Substitutions in a minibinder against a bacterial OsmC-like family protein

The target, a bacterial OsmC-like family protein: MSPDGFAQDVLVAGVHQMKADEPEDVGGTNSGPTPYQFLAAGLGACTAMTIRLYARRKKIPLDHVSVSVRHDKRHAIGCESCENSEAKIDHFQRDIRLRGDLTEEQIASLVAIADKCPVHRTLEQRSHISTTRVD

The starting minibinder: GVDLRGMTPAELDRWFEEHDGGQPPAPIPAGHFNAEKRRRFALMDEILAVLAEVPPELEAIAESLWFYANEALMTQNSRRVDRLYRLAMQLR

Every structure and binding effect described here was predicted by computation rather than measured.

In step 1, the D45Y+A62W variant was predicted to perform worse against the target than its parent, the best design so far, here the starting sequence. D45, on binder helix 2, had formed a salt bridge with target R56, while A62, on helix 3, had only grazed target R57. The variant could not be placed reliably on the target. Either the missing charge or the bulky tryptophan could have been responsible.

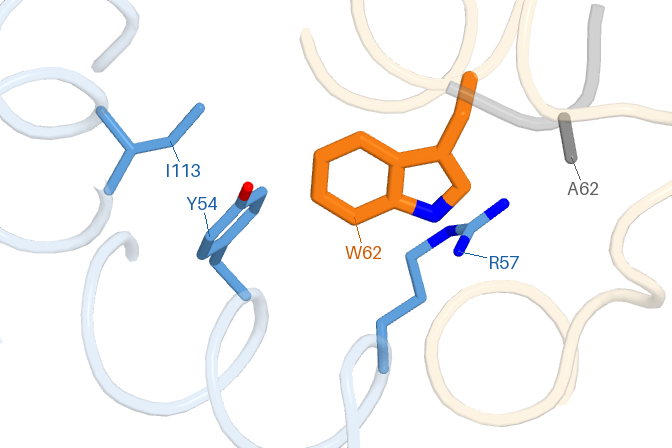
A62W beside target Y54, R57 and I113, with the old side chain gray, the new one orange and target residues blue. Here and below, any dashes link polar atoms that lie close in one sampled model; some don't hold up in repeat predictions, and the text doesn't count them.

In step 2, the predicted affinity with A69L+N70H trailed that of the parent. On binder helix 3, A69 had made no consistent contact, whereas N70 had rested against target T50 and hydrogen-bonded to it. No dependable binding arrangement emerged. Histidine can also form hydrogen bonds, but its ring positions them differently, so it may have been a poor match for the threonine hydroxyl.

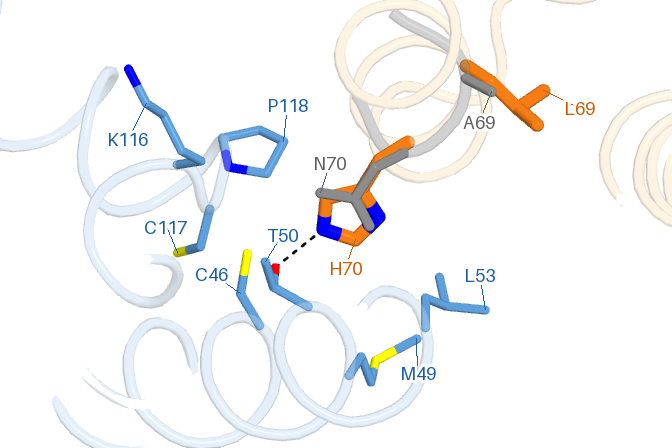
A69L+N70H with nearby target residues, including M49, T50, L53 and P118.

Step 3 made E59Q+N70F, which I'd call a predicted loser for binding. Binder E59, on helix 3, had formed salt bridges with target R57 and K58, plus a backbone hydrogen bond to R57. Glutamine kept roughly the shape but not the charge, and the phenylalanine side chain could not hydrogen-bond to target T50. With the variant's placement uncertain, both losses were plausible causes.

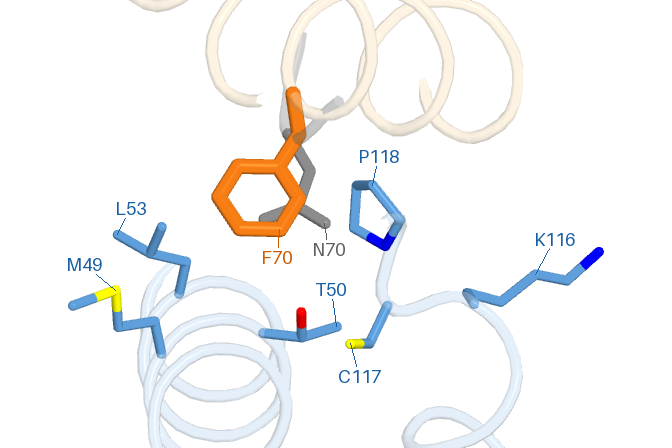
N70F with nearby target residues, including M49, T50 and L53.

If I had to sum up the prediction for step 4, E59I, in a word, it'd be worse. The model offered no trustworthy complex, but a single substitution was easier to interpret than a pair. It replaced an acid facing target R57 and K58 with a branched hydrocarbon, suggesting that these basic residues needed a negative partner.

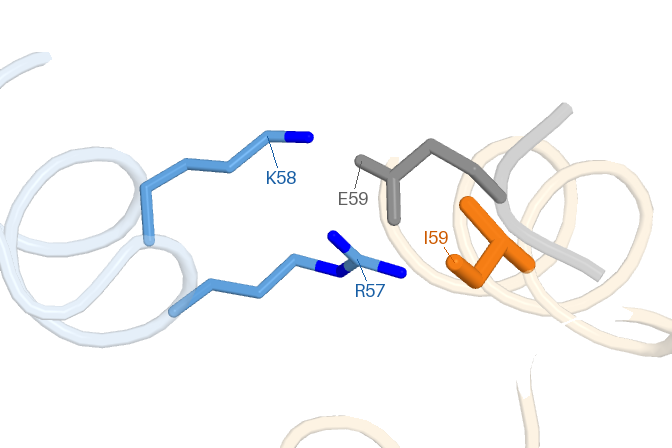
E59I beside target R57 and K58.

When E59Y+N70L was made in step 5, the binder was expected to bind less well, and its position on the target was unresolved. Tyrosine lacked the charge that had paired with target R57 and K58. Leucine was close to asparagine in size but had no amide to offer target T50, so the pair may have cost polar contacts at both sites.

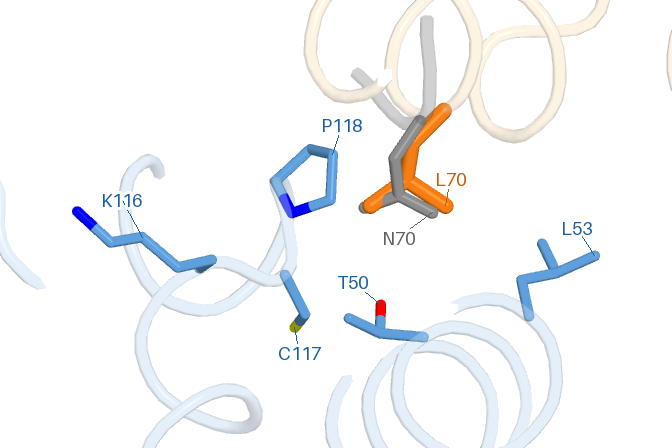
N70L with nearby target residues, including T50, L53 and P118.

Step 6 evaluated H32E, and the result was modelled to bind about as tightly as the parent, which was retained. Neither histidine nor glutamate made a lasting target contact from this helix 2 position, which probably explained why a new charge mattered so little. Elsewhere, binder A52 lost its packing against target R57 without an evident penalty.

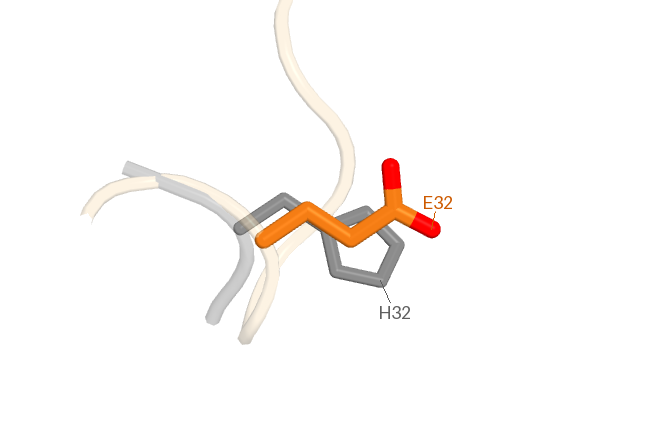
H32E, with no target residue close enough to be drawn.

In step 7, the N70Q+L73W variant was predicted to perform worse than the parent, and no convincing complex was found. Glutamine preserved the amide that had bonded to target T50 but set it one carbon farther out. Binder L73, also on helix 3, had only brushed target L53. The longer amide may have overshot its partner, or tryptophan may have crowded the surface.

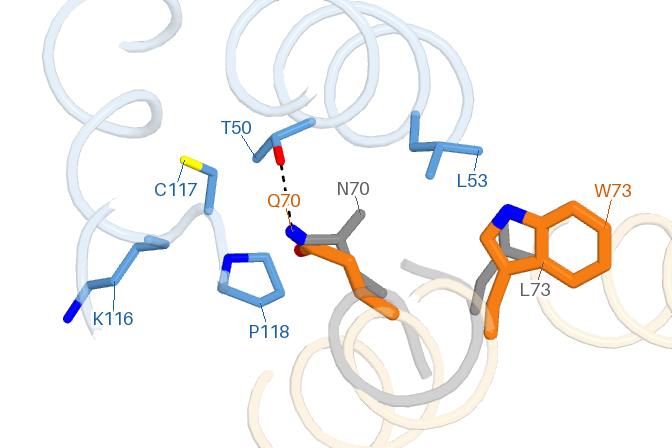
N70Q+L73W near target T50, L53, K116, C117 and P118.

In step 8, the computed affinity with A62T+E71N fell short of the parent's. On binder helix 3, A62 had lain at the edge of target R57, and E71 had leaned on target P118. Threonine added a branch that helices tend to disfavor, while asparagine shortened the reach and removed a charge. Without a reliable placement, the contacts could not settle the cause.

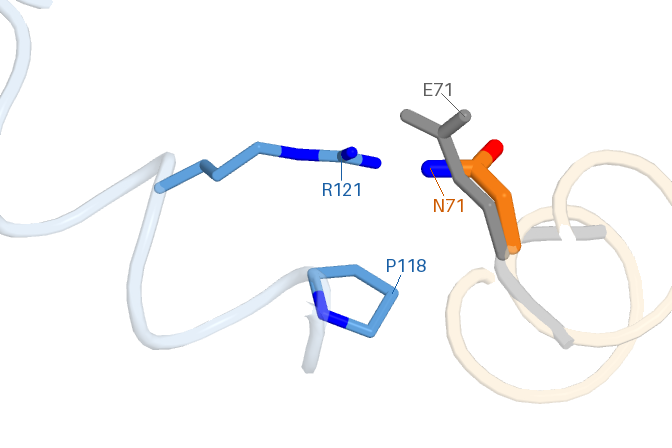
E71N beside target P118 and R121.

Step 9 made N34F+F67L, which I'd call a predicted winner for binding. Binder N34, on helix 2, had lacked a stable contact, but phenylalanine there packed against target V15. On helix 3, L67 lay against target K116, as F67 had. Binder F33 also gained contact with target V15, and binder M44 with target L53. Burying more nonpolar surface around the valine was a plausible reason, though neither substitution was tested alone. Both went into the new parent.

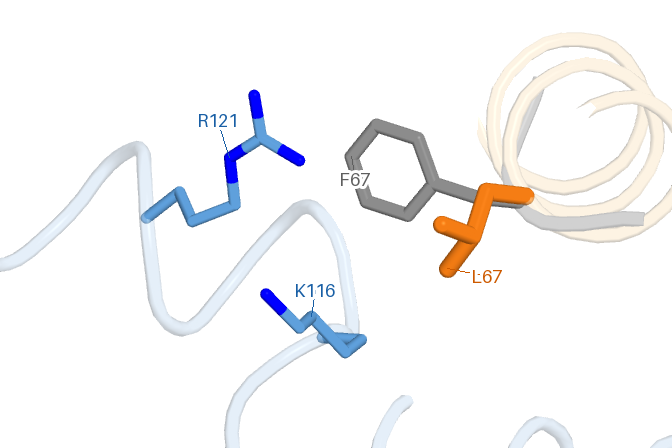
F67L beside target K116 and R121.

Summed up in a word, the prediction for step 10, F33Y, was better. Binder F33, on helix 2, had covered target A13 and V15. Tyrosine kept those contacts and added both packing and a hydrogen bond with target H16. The gain probably came from the added hydroxyl, which could engage the polar histidine while the ring stayed on its nonpolar neighbors. F33Y was carried forward.

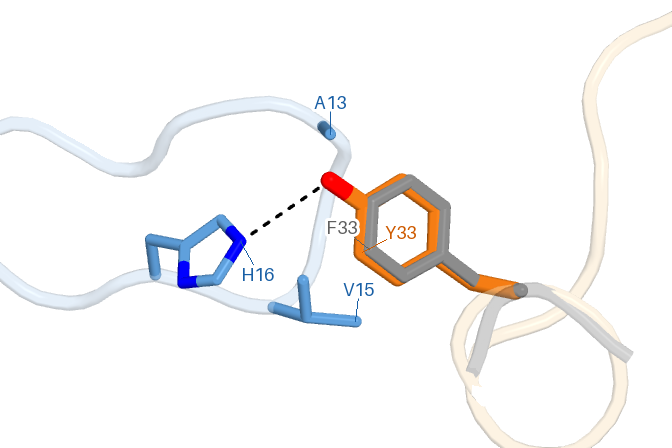
F33Y beside target A13, V15 and H16.

With E59K made in step 11, the binder was expected to bind far worse. The salt bridges to target R57 and K58 disappeared, and the lysine scarcely reached R57. Binder L51 and A52, on helix 2, also lost their packing against that arginine. Reversing the charge likely turned attraction into repulsion, with effects that spread to the neighboring helix.

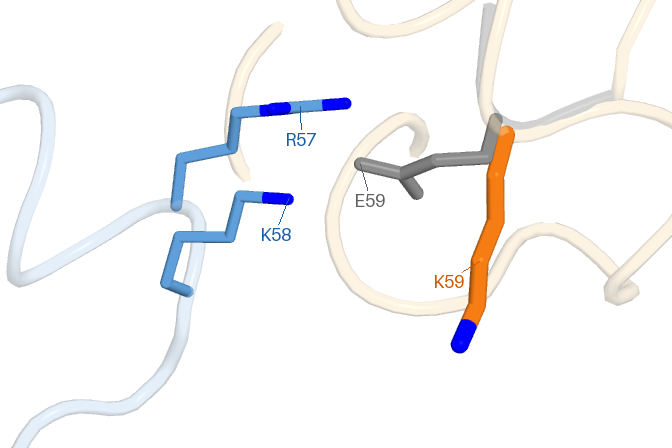
E59K beside target R57 and K58.

Step 12 evaluated R38E+W66F, and the result was modelled as a tighter binder than the parent. Binder position 38, on helix 2, made no persistent contact before or after. On helix 3, W66 had packed against target L53, Y54, R57 and I113, and F66 kept all but I113. The contacts alone therefore did not explain the gain. The smaller ring may have fitted more comfortably, or a more negative binder may have suited this basic site. The pair joined the parent together.

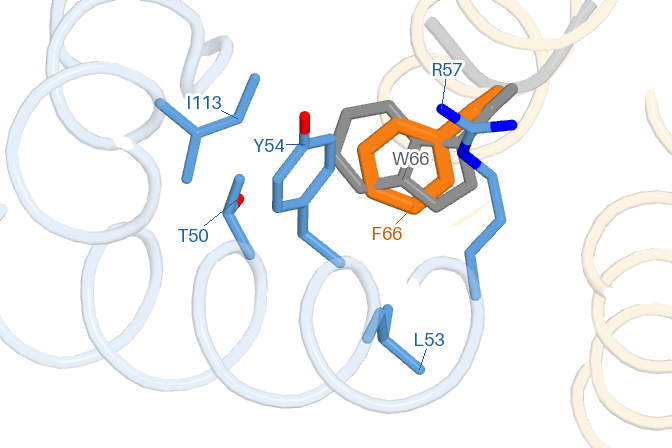
W66F among target T50, L53, Y54, R57 and I113.

In step 13, the E59W variant was predicted to perform worse than the parent. Tryptophan gave up the salt bridges with target R57 and K58 for a glancing contact with R57. Binder M44 picked up packing against target L53, but apparently neither that nor a large aromatic surface could make up for the missing acid.

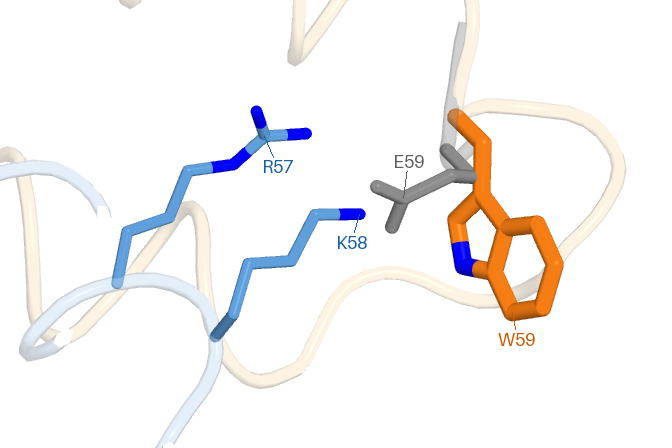
E59W beside target R57 and K58.

In step 14, the predicted affinity with L51F+M74V trailed the parent's. Binder position 51 packed against target R57 with either side chain. On helix 3, V74 kept methionine's contact with target P118 but traded target M49 for C46. Binder E59 gained a backbone hydrogen bond to target R57, while binder A52 lost its packing there. Short, branched valine may have filled the space less well than flexible methionine, though the phenylalanine could also have contributed.

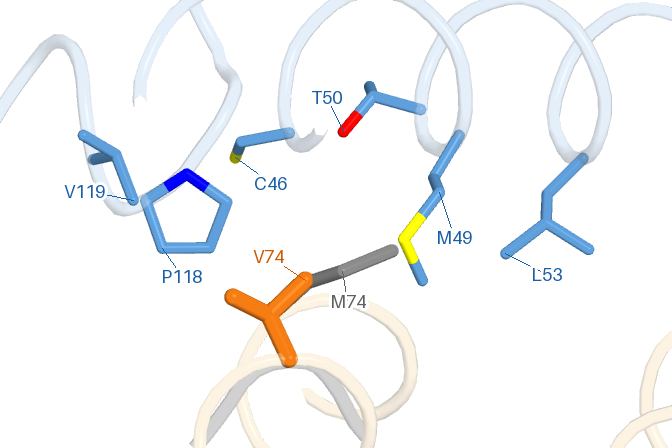
M74V with nearby target residues, including C46, M49 and P118.

Step 15 made L48F+A52V, which I'd call a predicted loser by a wide margin. On binder helix 2, L48 had touched target L53 and R56, whereas F48 reached only L53. V52 kept alanine's contacts with target R57 and K59, but binder L51 came away from R57. Enlarging two side chains a helical turn apart may have kept the helix from sitting close to the target.

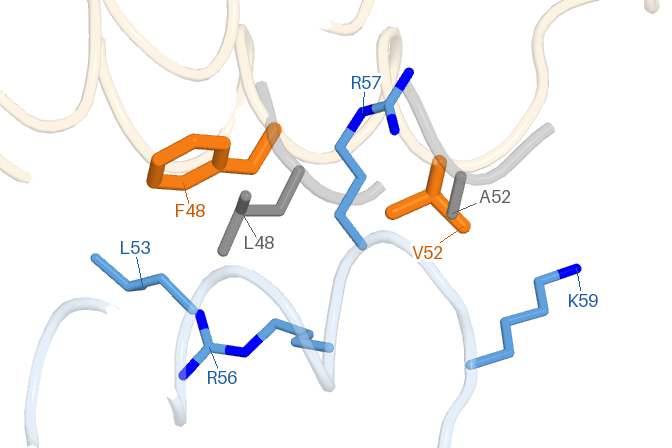
L48F+A52V beside target L53, R56, R57 and K59.

If I had to sum up the prediction for step 16, E59H+E71P, it'd be much worse. In the parent, binder E59 had paired with target R57 and K58, and binder E71 had packed against target P118 and formed a salt bridge with target R121. The variant had no well-defined place on the target. Both acids were gone, and proline, which cannot donate a backbone hydrogen bond, may also have distorted helix 3.

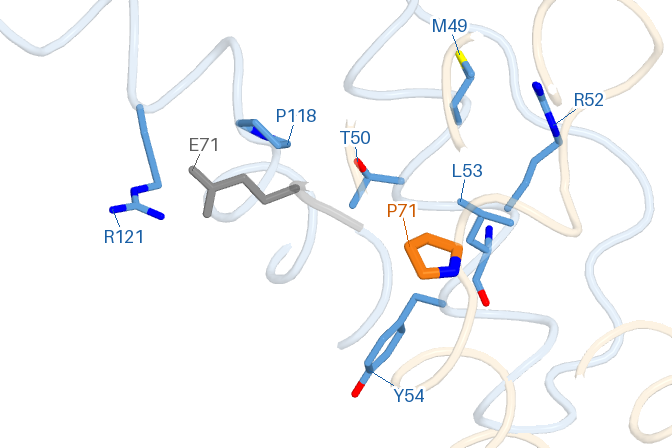
E71P, laid onto the parent's pose, with target residues including P118 and R121.

When F66V was made in step 17, the binder was expected to bind far more weakly. Binder F66 had spanned target L53, Y54 and R57, but valine reached only R57. Nearby, binder N70 shifted its packing from target T50 to L53, and binder A52 lost target K59. Binder L51 exchanged packing against target R57 for a backbone hydrogen bond, and binder M44 gained target L53. Valine probably left a gap that these adjustments could not fill.

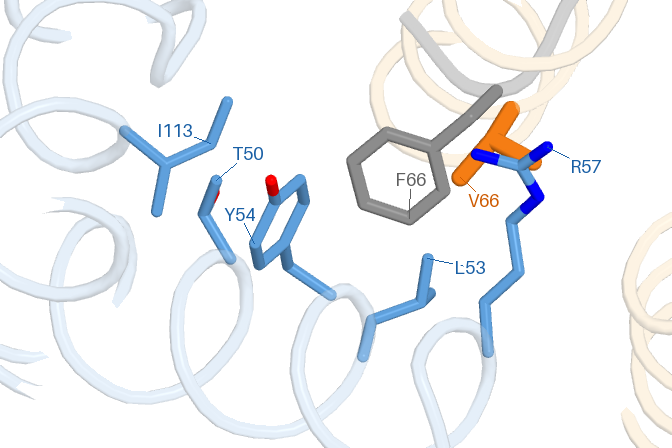
F66V among target T50, L53, Y54, R57 and I113.

Step 18 evaluated L48V+S64E, and the result was modelled to bind about as tightly as the parent, which stayed unchanged. Binder V48 kept target R56 and swapped L53 for R57, while position 64, on helix 3, made no sustained contact either way. Binder M44 gained target L53, and binder A52 lost target K59. These small gains and losses may have cancelled out.

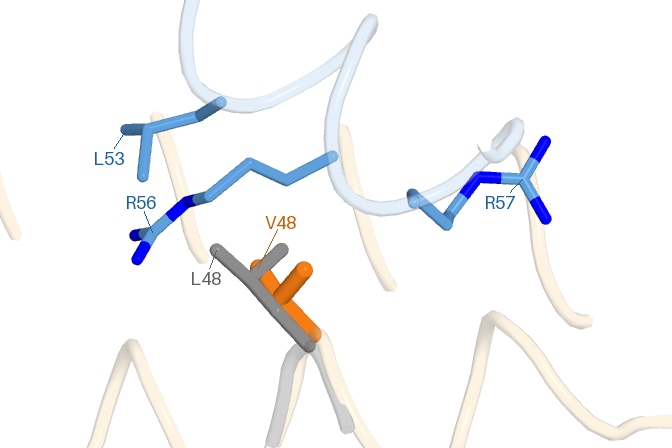
L48V beside target L53, R56 and R57.

The best design overall carried F33Y+N34F+R38E+W66F+F67L and was predicted to bind far better than the start, with a confidently modelled interface.

Its sequence: GVDLRGMTPAELDRWFEEHDGGQPPAPIPAGHYFAEKERRFALMDEILAVLAEVPPELEAIAESLFLYANEALMTQNSRRVDRLYRLAMQLR

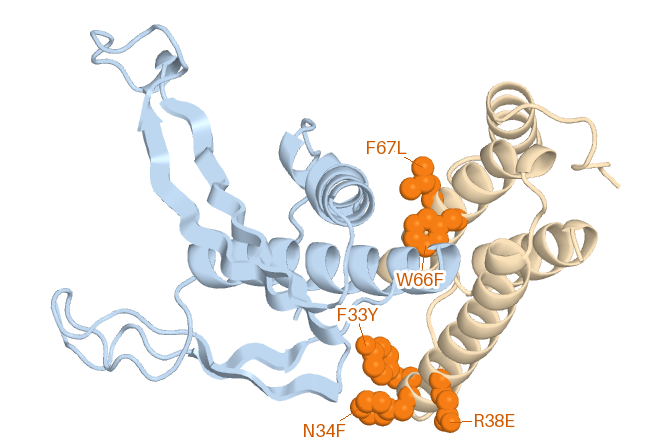
The final complex, with the target pale blue, the binder pale orange and the side chains that differ from the start as orange spheres.

The predictions favored a binder that met this target's basic residues with acids: D45 for target R56, E53 for target K59, E59 for target R57 and K58, and E71 for target R121. The evidence was strongest at binder position 59, where isoleucine and tryptophan each hurt and lysine hurt greatly.

They also favored aromatic rings at two sites. Binder Y33 and F34 covered target V15 and H16, with the tyrosine adding a hydrogen bond, and binder F66 lay across target L53, Y54 and R57. Binder F41, L48, L51, A52, L67 and M74 supplied further nonpolar packing. Binder E63 hydrogen-bonded to target Y54 and binder N70 to target T50, and every variant replacing N70 fared worse, although each carried a second substitution.

The changes to avoid, by these predictions, were removing the acid at binder position 59, shrinking 66 to valine, enlarging 48 and 52 together and, less certainly, replacing N70 or putting proline in helix 3.